# Side-chain replacements in a minibinder against the Era KH domain

The target is the type-2 KH domain of the GTPase Era from Halalkalibacterium halodurans.

Target sequence: IREKVLHLTREEIPHSIAVVIEQIKRRQHQDTVYIGATIVVERSSQKGIIIGKQGKMLKEVGQQARADIEALLGSKVFLELWVKVQK

Starting binder, 78 residues: MSKEYIERLLEENPEEVDEILEEMEEVLKKIIITGSKKEGIKRAIFEILPIFMAVAIEKGNEELLKKLIKIVILEALA

Here is the predicted structure of the unmutated complex.
């Protein structure tokens, strides 16, 4: 009962973030995989938090994600991230 | 959990793989939203990802690849 009440309380908080993979491209003449992705949030305040001061946090997230994806794929990756507010 | 197990699971019960990946996404989203310090859960997810990624690449499974990349981005946000 206690665990169920805690679970219900957390579900009352709206899920306010999603990631959408817009495209994945591999160019035959380059060993670079292009990945375009959008981080979708519900509120402009959340967008500001994710982007951070002067876009610094988004850059750091993108650099970390790119490095992780490169390690997992074994290929050079060009990662573009956008942040979008959607109700 | 081994590569051979995941390969068999994808061929015999792909819905179970989808459920595993969806659970990973939901856990990471909750960490991001709540600011929770659940490093053990993040680490457990990160130990499993390379196995799924190797299978996705070997089988040319683009949909699995997209789901895995999504999870990596979520982990970086968490």
């Amino acid at each position: 009962i206690r665990e169920k009440v805690l679970h219900l309380t957390r579900e009352e908080i709206p899920h306010s973030i999603a990631v959408v993979i817009e495209q994945i491209k591999r160019r035959q003449h380059q060993d670079t995989v292009y990945i375009g992705a959008t981080i979708v949030v519900e509120r402009s305040s959340q967008k500001g938090i994710i982007i951070g001061k002067q876009g610094k946090m988004l850059k750091e997230v993108g650099q970390q994600a790119r490095a992780d994806i490169e390690a997992l794929l074994g290929s050079k990756v060009f990662l573009e991230l956008w942040v979008k507010v959607q109700k | 959990m081994s590569k051979e197990y995941i390969e068999r699971l994808l061929e015999e019960n792909p819905e179970e793989v989808d459920e595993i990946l969806e659970e990973m996404e939901e856990v990471l989203k909750k960490i991001i939203i709540t600011g929770s310090k659940k490093e053990g859960i993040k680490r457990a997810i990160f130990e499993i990802l390379p196995i799924f990624m190797a299978v996705a690449i070997e089988k040319g499974n683009e949909e699995l690849l997209k789901k895995l990349i999504k999870i990596v981005i979520l982990e970086a946000l968490a």

The site on the target is largely hydrophobic. Its strands supply Ile17, Val19, Ile21, Ile24, Ile35, Ile39 and Leu81, while its helices supply Ile50, Val61, Ala65, Ile69, Leu72, Leu73 and the acidic Asp68. The binder meets this surface with its second, third and fourth helices.

All structures and effects described here are computed predictions, assessed at the interface, rather than measurements. Each variant makes replacements in the running best, initially the starting binder, and is compared with it.

## 1. Glu26His + Leu65Ile + Val72Met + Leu77Phe

In the binder's fourth helix, Leu65 rests on target Ile24, Val72 on target Ile69, and Leu77 on target Ile39 and Val61. Binder Glu26 grazes target His15. The variant is predicted to weaken binding greatly. No reliable binding arrangement emerges, possibly because the larger side chains at 72 and 77 crowd the site.

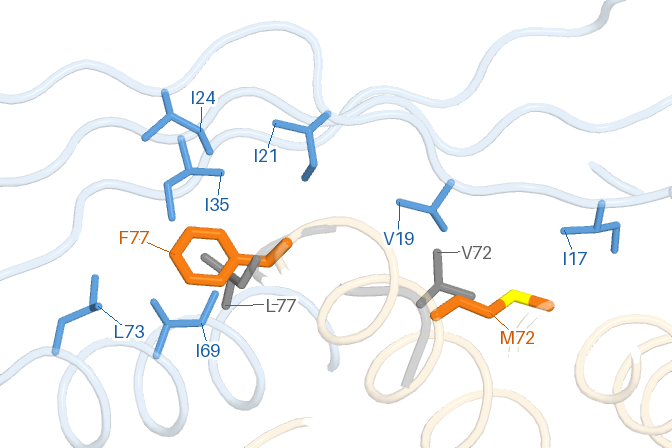
Leu77Phe and Val72Met with the earlier binder superimposed, showing old side chains in gray, new ones in orange, and target residues including Val19, Ile21 and Ile69 in blue. Throughout, dashed lines are the polar contacts of just the one model drawn; some don't hold up in repeat predictions, and the text doesn't count them.

## 2. Lys29Val + Lys38Glu + Phe46Tyr

Binder Lys29 lies against target Ile17 and binder Phe46 against target Asp68, while loop residue Lys38 has no stable partner. Predicted binding is essentially unchanged, and the variant is not kept. Val29 and Tyr46 make only light contacts, but Glu38 reaches target Leu8 and the second helix gains contacts with target Val5 and Ile13. These gains and losses may cancel.

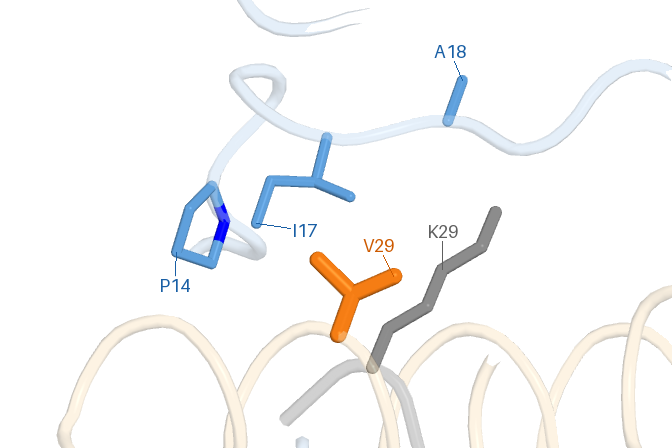
Lys29Val beside target Pro14, Ile17 and Ala18.

## 3. Leu49Met + Ile69Phe + Leu77Tyr

Binder Ile69 sits among target Ile21, Ile24 and Ile35. Leu77 meets target Ile39 and Val61, and Leu49 brushes target Leu72. Together the replacements are predicted to weaken binding sharply. The binder cannot be placed with confidence, and aromatic rings may be too bulky for the spaces that isoleucine and leucine fill.

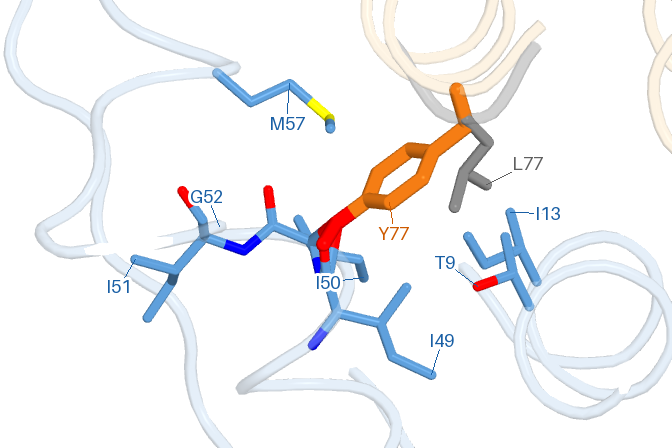
Leu77Tyr with the earlier binder superimposed, near target Ile13, Ile50 and Met57.

## 4. Leu65Val + Val72Leu + Leu77Val

Binder Leu65 contacts target Ile24, Val72 contacts target Ile69, and Leu77 spans target Ile39 and Val61. A large weakening of binding is predicted, and the new contacts are uncertain. Because every side chain stays aliphatic, the likely problem is shape: valine may fall short at 77, or leucine may overfill position 72.

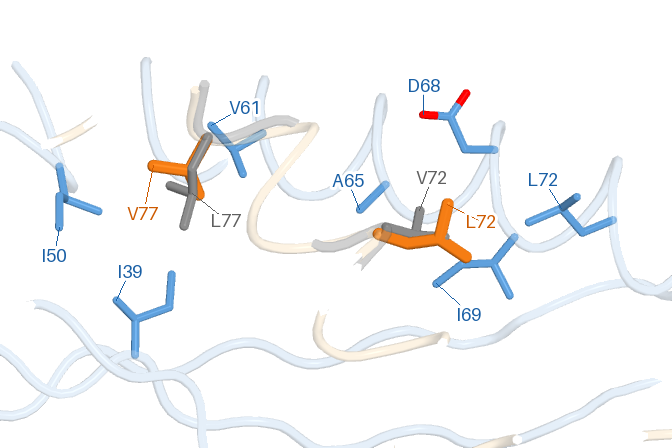
Val72Leu and Leu77Val with target Ile39, Val61 and Ile69.

## 5. Met1Leu + Ile32Leu + Thr34Glu + Met53Ile

Binder Ile32 leans on target Ile17 and binder Met53 on target Leu72; Met1 and Thr34 make no lasting contact. This set is predicted to weaken binding severely. The model yields no dependable complex to explain why, though altered branching at 32 or 53 could disturb the packing.

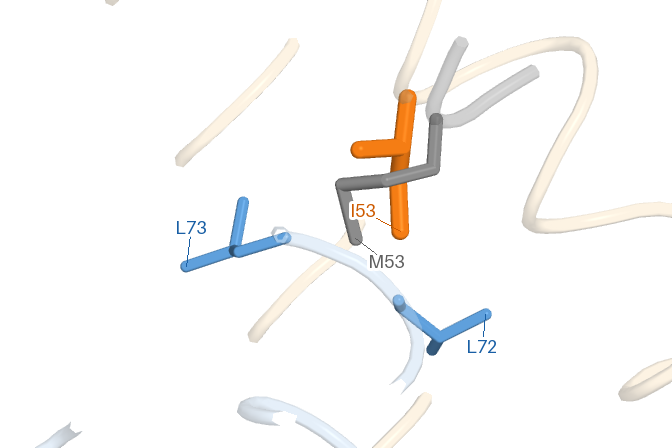
Met53Ile next to target Leu72 and Leu73.

## 6. Lys29Ile + Val72Ala + Ile73Val + Ala76Lys

Binder Lys29 and Val72 touch target Ile17 and Ile69, respectively. Ile73 covers target Val19 and Leu81, and Ala76 fits against target Gln64 and Ala65. Predicted binding is far weaker, with no well-defined placement. Trimming 72 and 73 probably removes hydrophobic contact, while a long, charged lysine may not fit where alanine does.

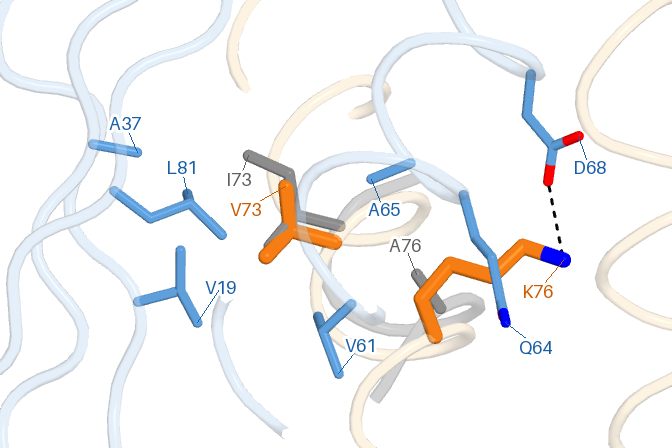
Ala76Lys and Ile73Val with target Val19, Gln64, Ala65 and Leu81.

## 7. Lys30Leu + Lys70Glu + Val72Thr + Ile73Ala

Binder Lys70 lies across target Val19 and Ile21, Val72 on target Ile69, and Ile73 on target Val19 and Leu81. Lys30 has no regular partner. The combination is predicted to weaken binding greatly and leaves the binder's position unresolved. As in variant 6, shortening Ile73 may open a cavity, although its effect is not isolated.

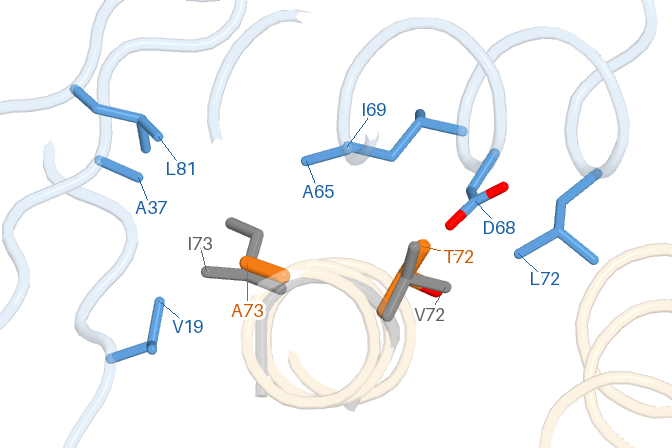
Val72Thr and Ile73Ala with target Val19, Ile69 and Leu81.

## 8. Ile33Asn + Pro50Ile + Val72Gly + Ala76Leu

Binder Ile33 contacts target His15 and Ile17, and Pro50 contacts target Leu72. Val72 faces target Ile69, and Ala76 faces target Gln64 and Ala65. Binding is predicted to weaken markedly, and no trustworthy interface forms. Glycine removes a side chain and tends to destabilize helices, while leucine may be too large for 76.

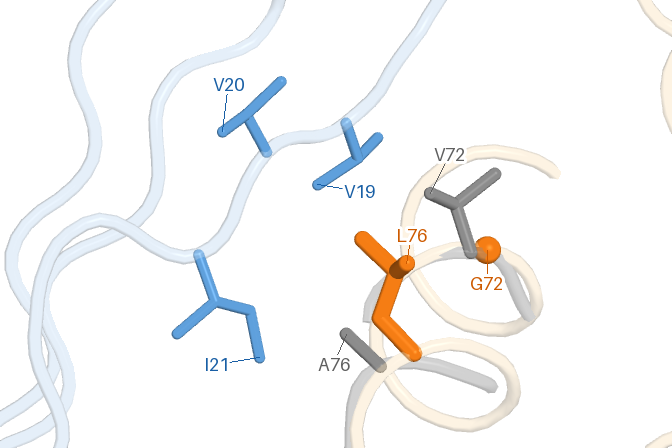
Ala76Leu and Val72Gly with the earlier binder superimposed, near target Val19, Val20 and Ile21.

## 9. Lys38Asp + Phe46Trp + Val72Thr + Leu77Met

Binder Phe46 adjoins target Asp68, Val72 adjoins target Ile69, and Leu77 meets target Ile39 and Val61; Lys38 has no stable contact. The variant is predicted to weaken binding. Trp46 adds target Leu72, Thr72 adds target Asp68 and Leu72, and Met77 adds target Ile50, while binder Ile33 loses target Ile17. The contacts, mostly gains, do not readily explain the decline.

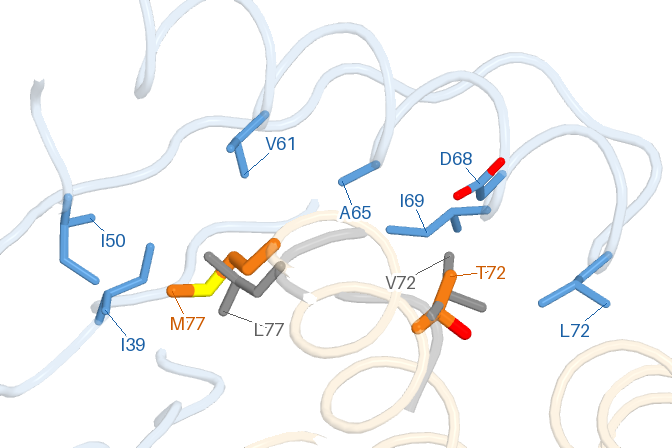
Val72Thr and Leu77Met with target Ile39, Ile50, Asp68 and Ile69.

## 10. Ser36Ile + Ala54Ser + Lys70Ala + Glu75Arg

Binder Glu75 sits close to target Asp68, which is also negative, and Lys70 rests on target Val19 and Ile21. Ser36 and Ala54 make no persistent contact. These replacements are predicted to strengthen binding greatly, and the variant becomes the running best.

Arg75 forms a salt bridge with target Asp68, and Ala70 keeps both of the lysine's hydrophobic partners. Binder Phe46 gains target Leu72, while positions 36 and 54 stay off the interface. Turning repulsion into attraction is the most plausible cause, though the four changes are not separated.

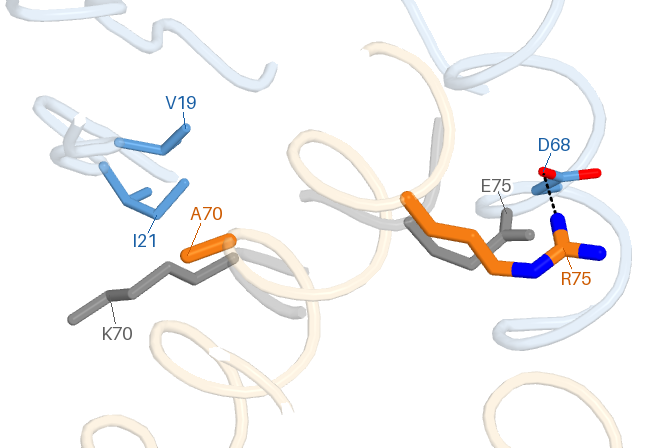
Lys70Ala and Glu75Arg with target Val19, Ile21 and Asp68.

## 11. Glu7Lys + Lys30Arg + Ile31Met + Phe46Tyr

Binder Phe46 now covers target Asp68 and Leu72, and Lys30 skims target Glu12; Glu7 and Ile31 lack steady partners. The variant is predicted to strengthen binding and is carried forward. Tyr46 only grazes target Asp68, and the other new residues make no stable contact, so the contacts leave the gain unexplained.

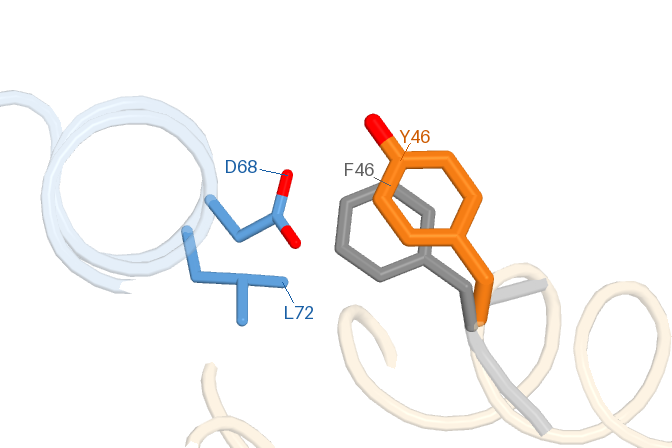
Phe46Tyr beside target Asp68 and Leu72.

## 12. Ala44Gly + Pro50Glu + Leu65Ile

Binder Pro50 touches target Leu72 and Leu65 touches target Ile24, whereas Ala44 is off the interface. A slight strengthening of binding is predicted, making this the running best. Glu50 retains target Leu72 and Tyr46 gains it, as binder Leu49 loses it. Ile65 merely brushes target Leu73, and binder Ile69 trades target Ile24 for target Ile69. Removing proline may let the third helix settle more favorably.

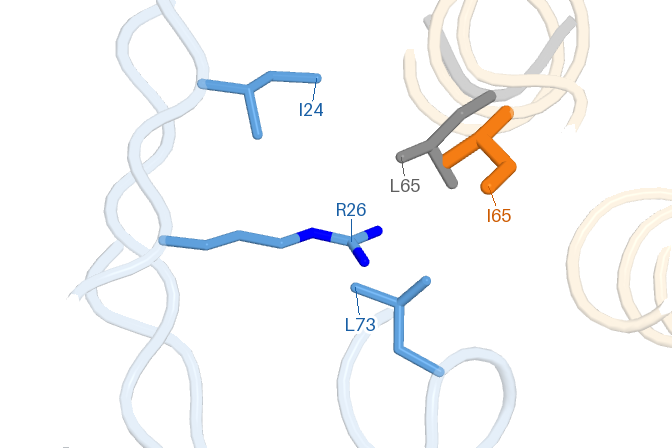
Leu65Ile with target Ile24, Arg26 and Leu73.

## 13. Ile33Pro + Tyr46Trp + Val72Thr + Leu77Met

Binder Ile33 lightly contacts target Ile13 and Ser16, and Tyr46 lies on target Asp68 and Leu72. Val72 meets target Ile69, and Leu77 meets target Ile39, Ile50 and Val61. Predicted binding stays about level, so the running best stands.

Pro33 rests on target Ile13 and Pro14, Trp46 and Thr72 broaden their contacts, and Met77 keeps leucine's partners. Threonine and methionine may be tolerated because they roughly preserve size, but neither here nor in variant 9 does the set help.

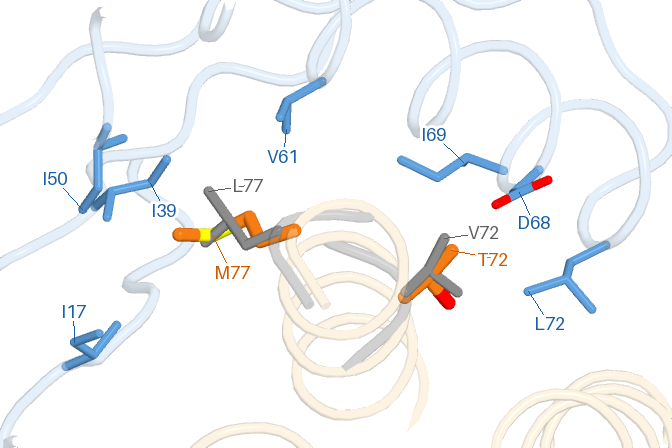
Leu77Met and Val72Thr with target Ile39, Ile50, Val61 and Ile69.

## 14. Thr34Ser + Tyr46Arg + Met53Phe + Ala70Lys

Binder Tyr46 contacts target Asp68 and Leu72, Met53 contacts target Leu72 and Leu73, and Ala70 contacts target Val19 and Ile21. Thr34 has no fixed partner. The variant is predicted to leave binding much the same and is not adopted.

Arg46 forms a salt bridge with target Asp68, perhaps adding little because Arg75 already pairs with it. Phe53 and Lys70 keep the existing contacts. Lysine's return without a net penalty suggests that Lys70Ala is not the main source of the gain in variant 10.

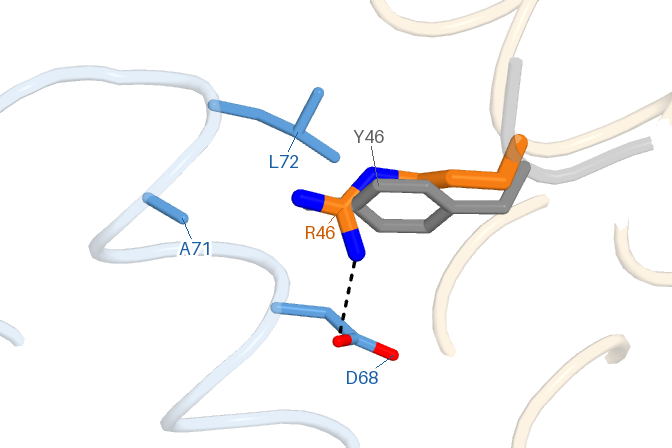
Tyr46Arg with target Asp68, Ala71 and Leu72.

## 15. Ile33Gln + Tyr46Val + Lys66Leu

Binder Ile33 skims target Ile13 and Ser16, Tyr46 covers target Asp68 and Leu72, and Lys66 rests on target Ile21. The replacements are predicted to weaken binding and are dropped. Gln33 hydrogen-bonds to the backbone of target Thr9 and Leu66 adds target Ile24, but Val46 holds neither of tyrosine's partners. Valine is probably too short, and that loss may outweigh the gains.

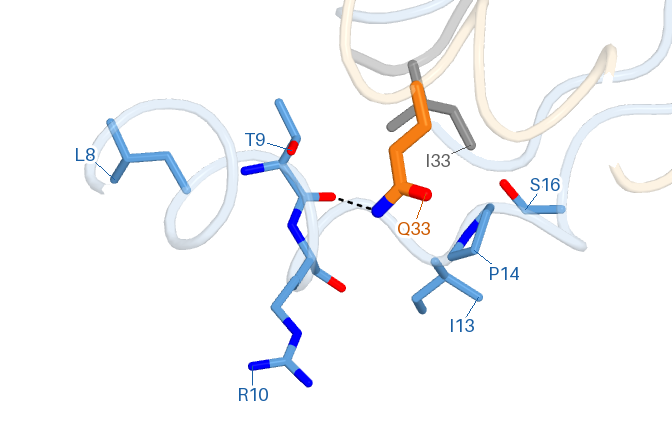
Ile33Gln with target Thr9, Ile13, Pro14 and Ser16.

## The final design and what the target favors

Variant 12 is the overall best. It combines the replacements from variants 10, 11 and 12, and its confidently modelled interface is predicted to bind far more strongly than the starting one.

Final sequence: MSKEYIKRLLEENPEEVDEILEEMEEVLKRMIITGIKKEGIKRGIYEILEIFMSVAIEKGNEELIKKLIAIVILRALA

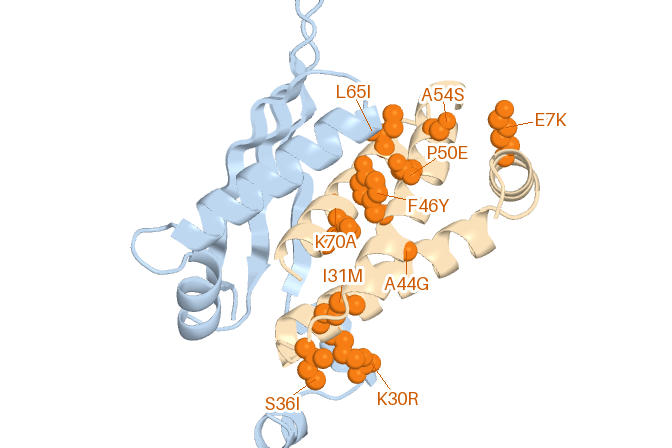
The final complex, with the target in pale blue, the binder in pale orange, and side chains that differ from the start as orange spheres.

The predictions favor a fourth helix with closely fitted aliphatic side chains. Binder Ile69 and Ile73 cover the target's strands, Val72 meets target Ile69, the small Ala76 lies against target Gln64 and Ala65, and Leu77 reaches target Ile39, Ile50 and Val61. Beside this core, they favor a positive residue at binder position 75, opposite target Asp68.

In the third helix, position 46 appears to need an aromatic or long side chain to reach target Asp68 and Leu72, and position 53 suits methionine or phenylalanine over target Leu72 and Leu73. In the second, Lys29 hydrogen-bonds to the backbone of target Pro14 and Ile17, while binder Ile32 supplies hydrophobic contact with target Ile17.

Because replacements always come in groups, rules for single positions remain inferences. The predictions argue against an acid at binder position 75, a short side chain at 46 or 73, bulk at 76, aromatic rings at 69 or 77, and size changes in either direction at 72 or 77.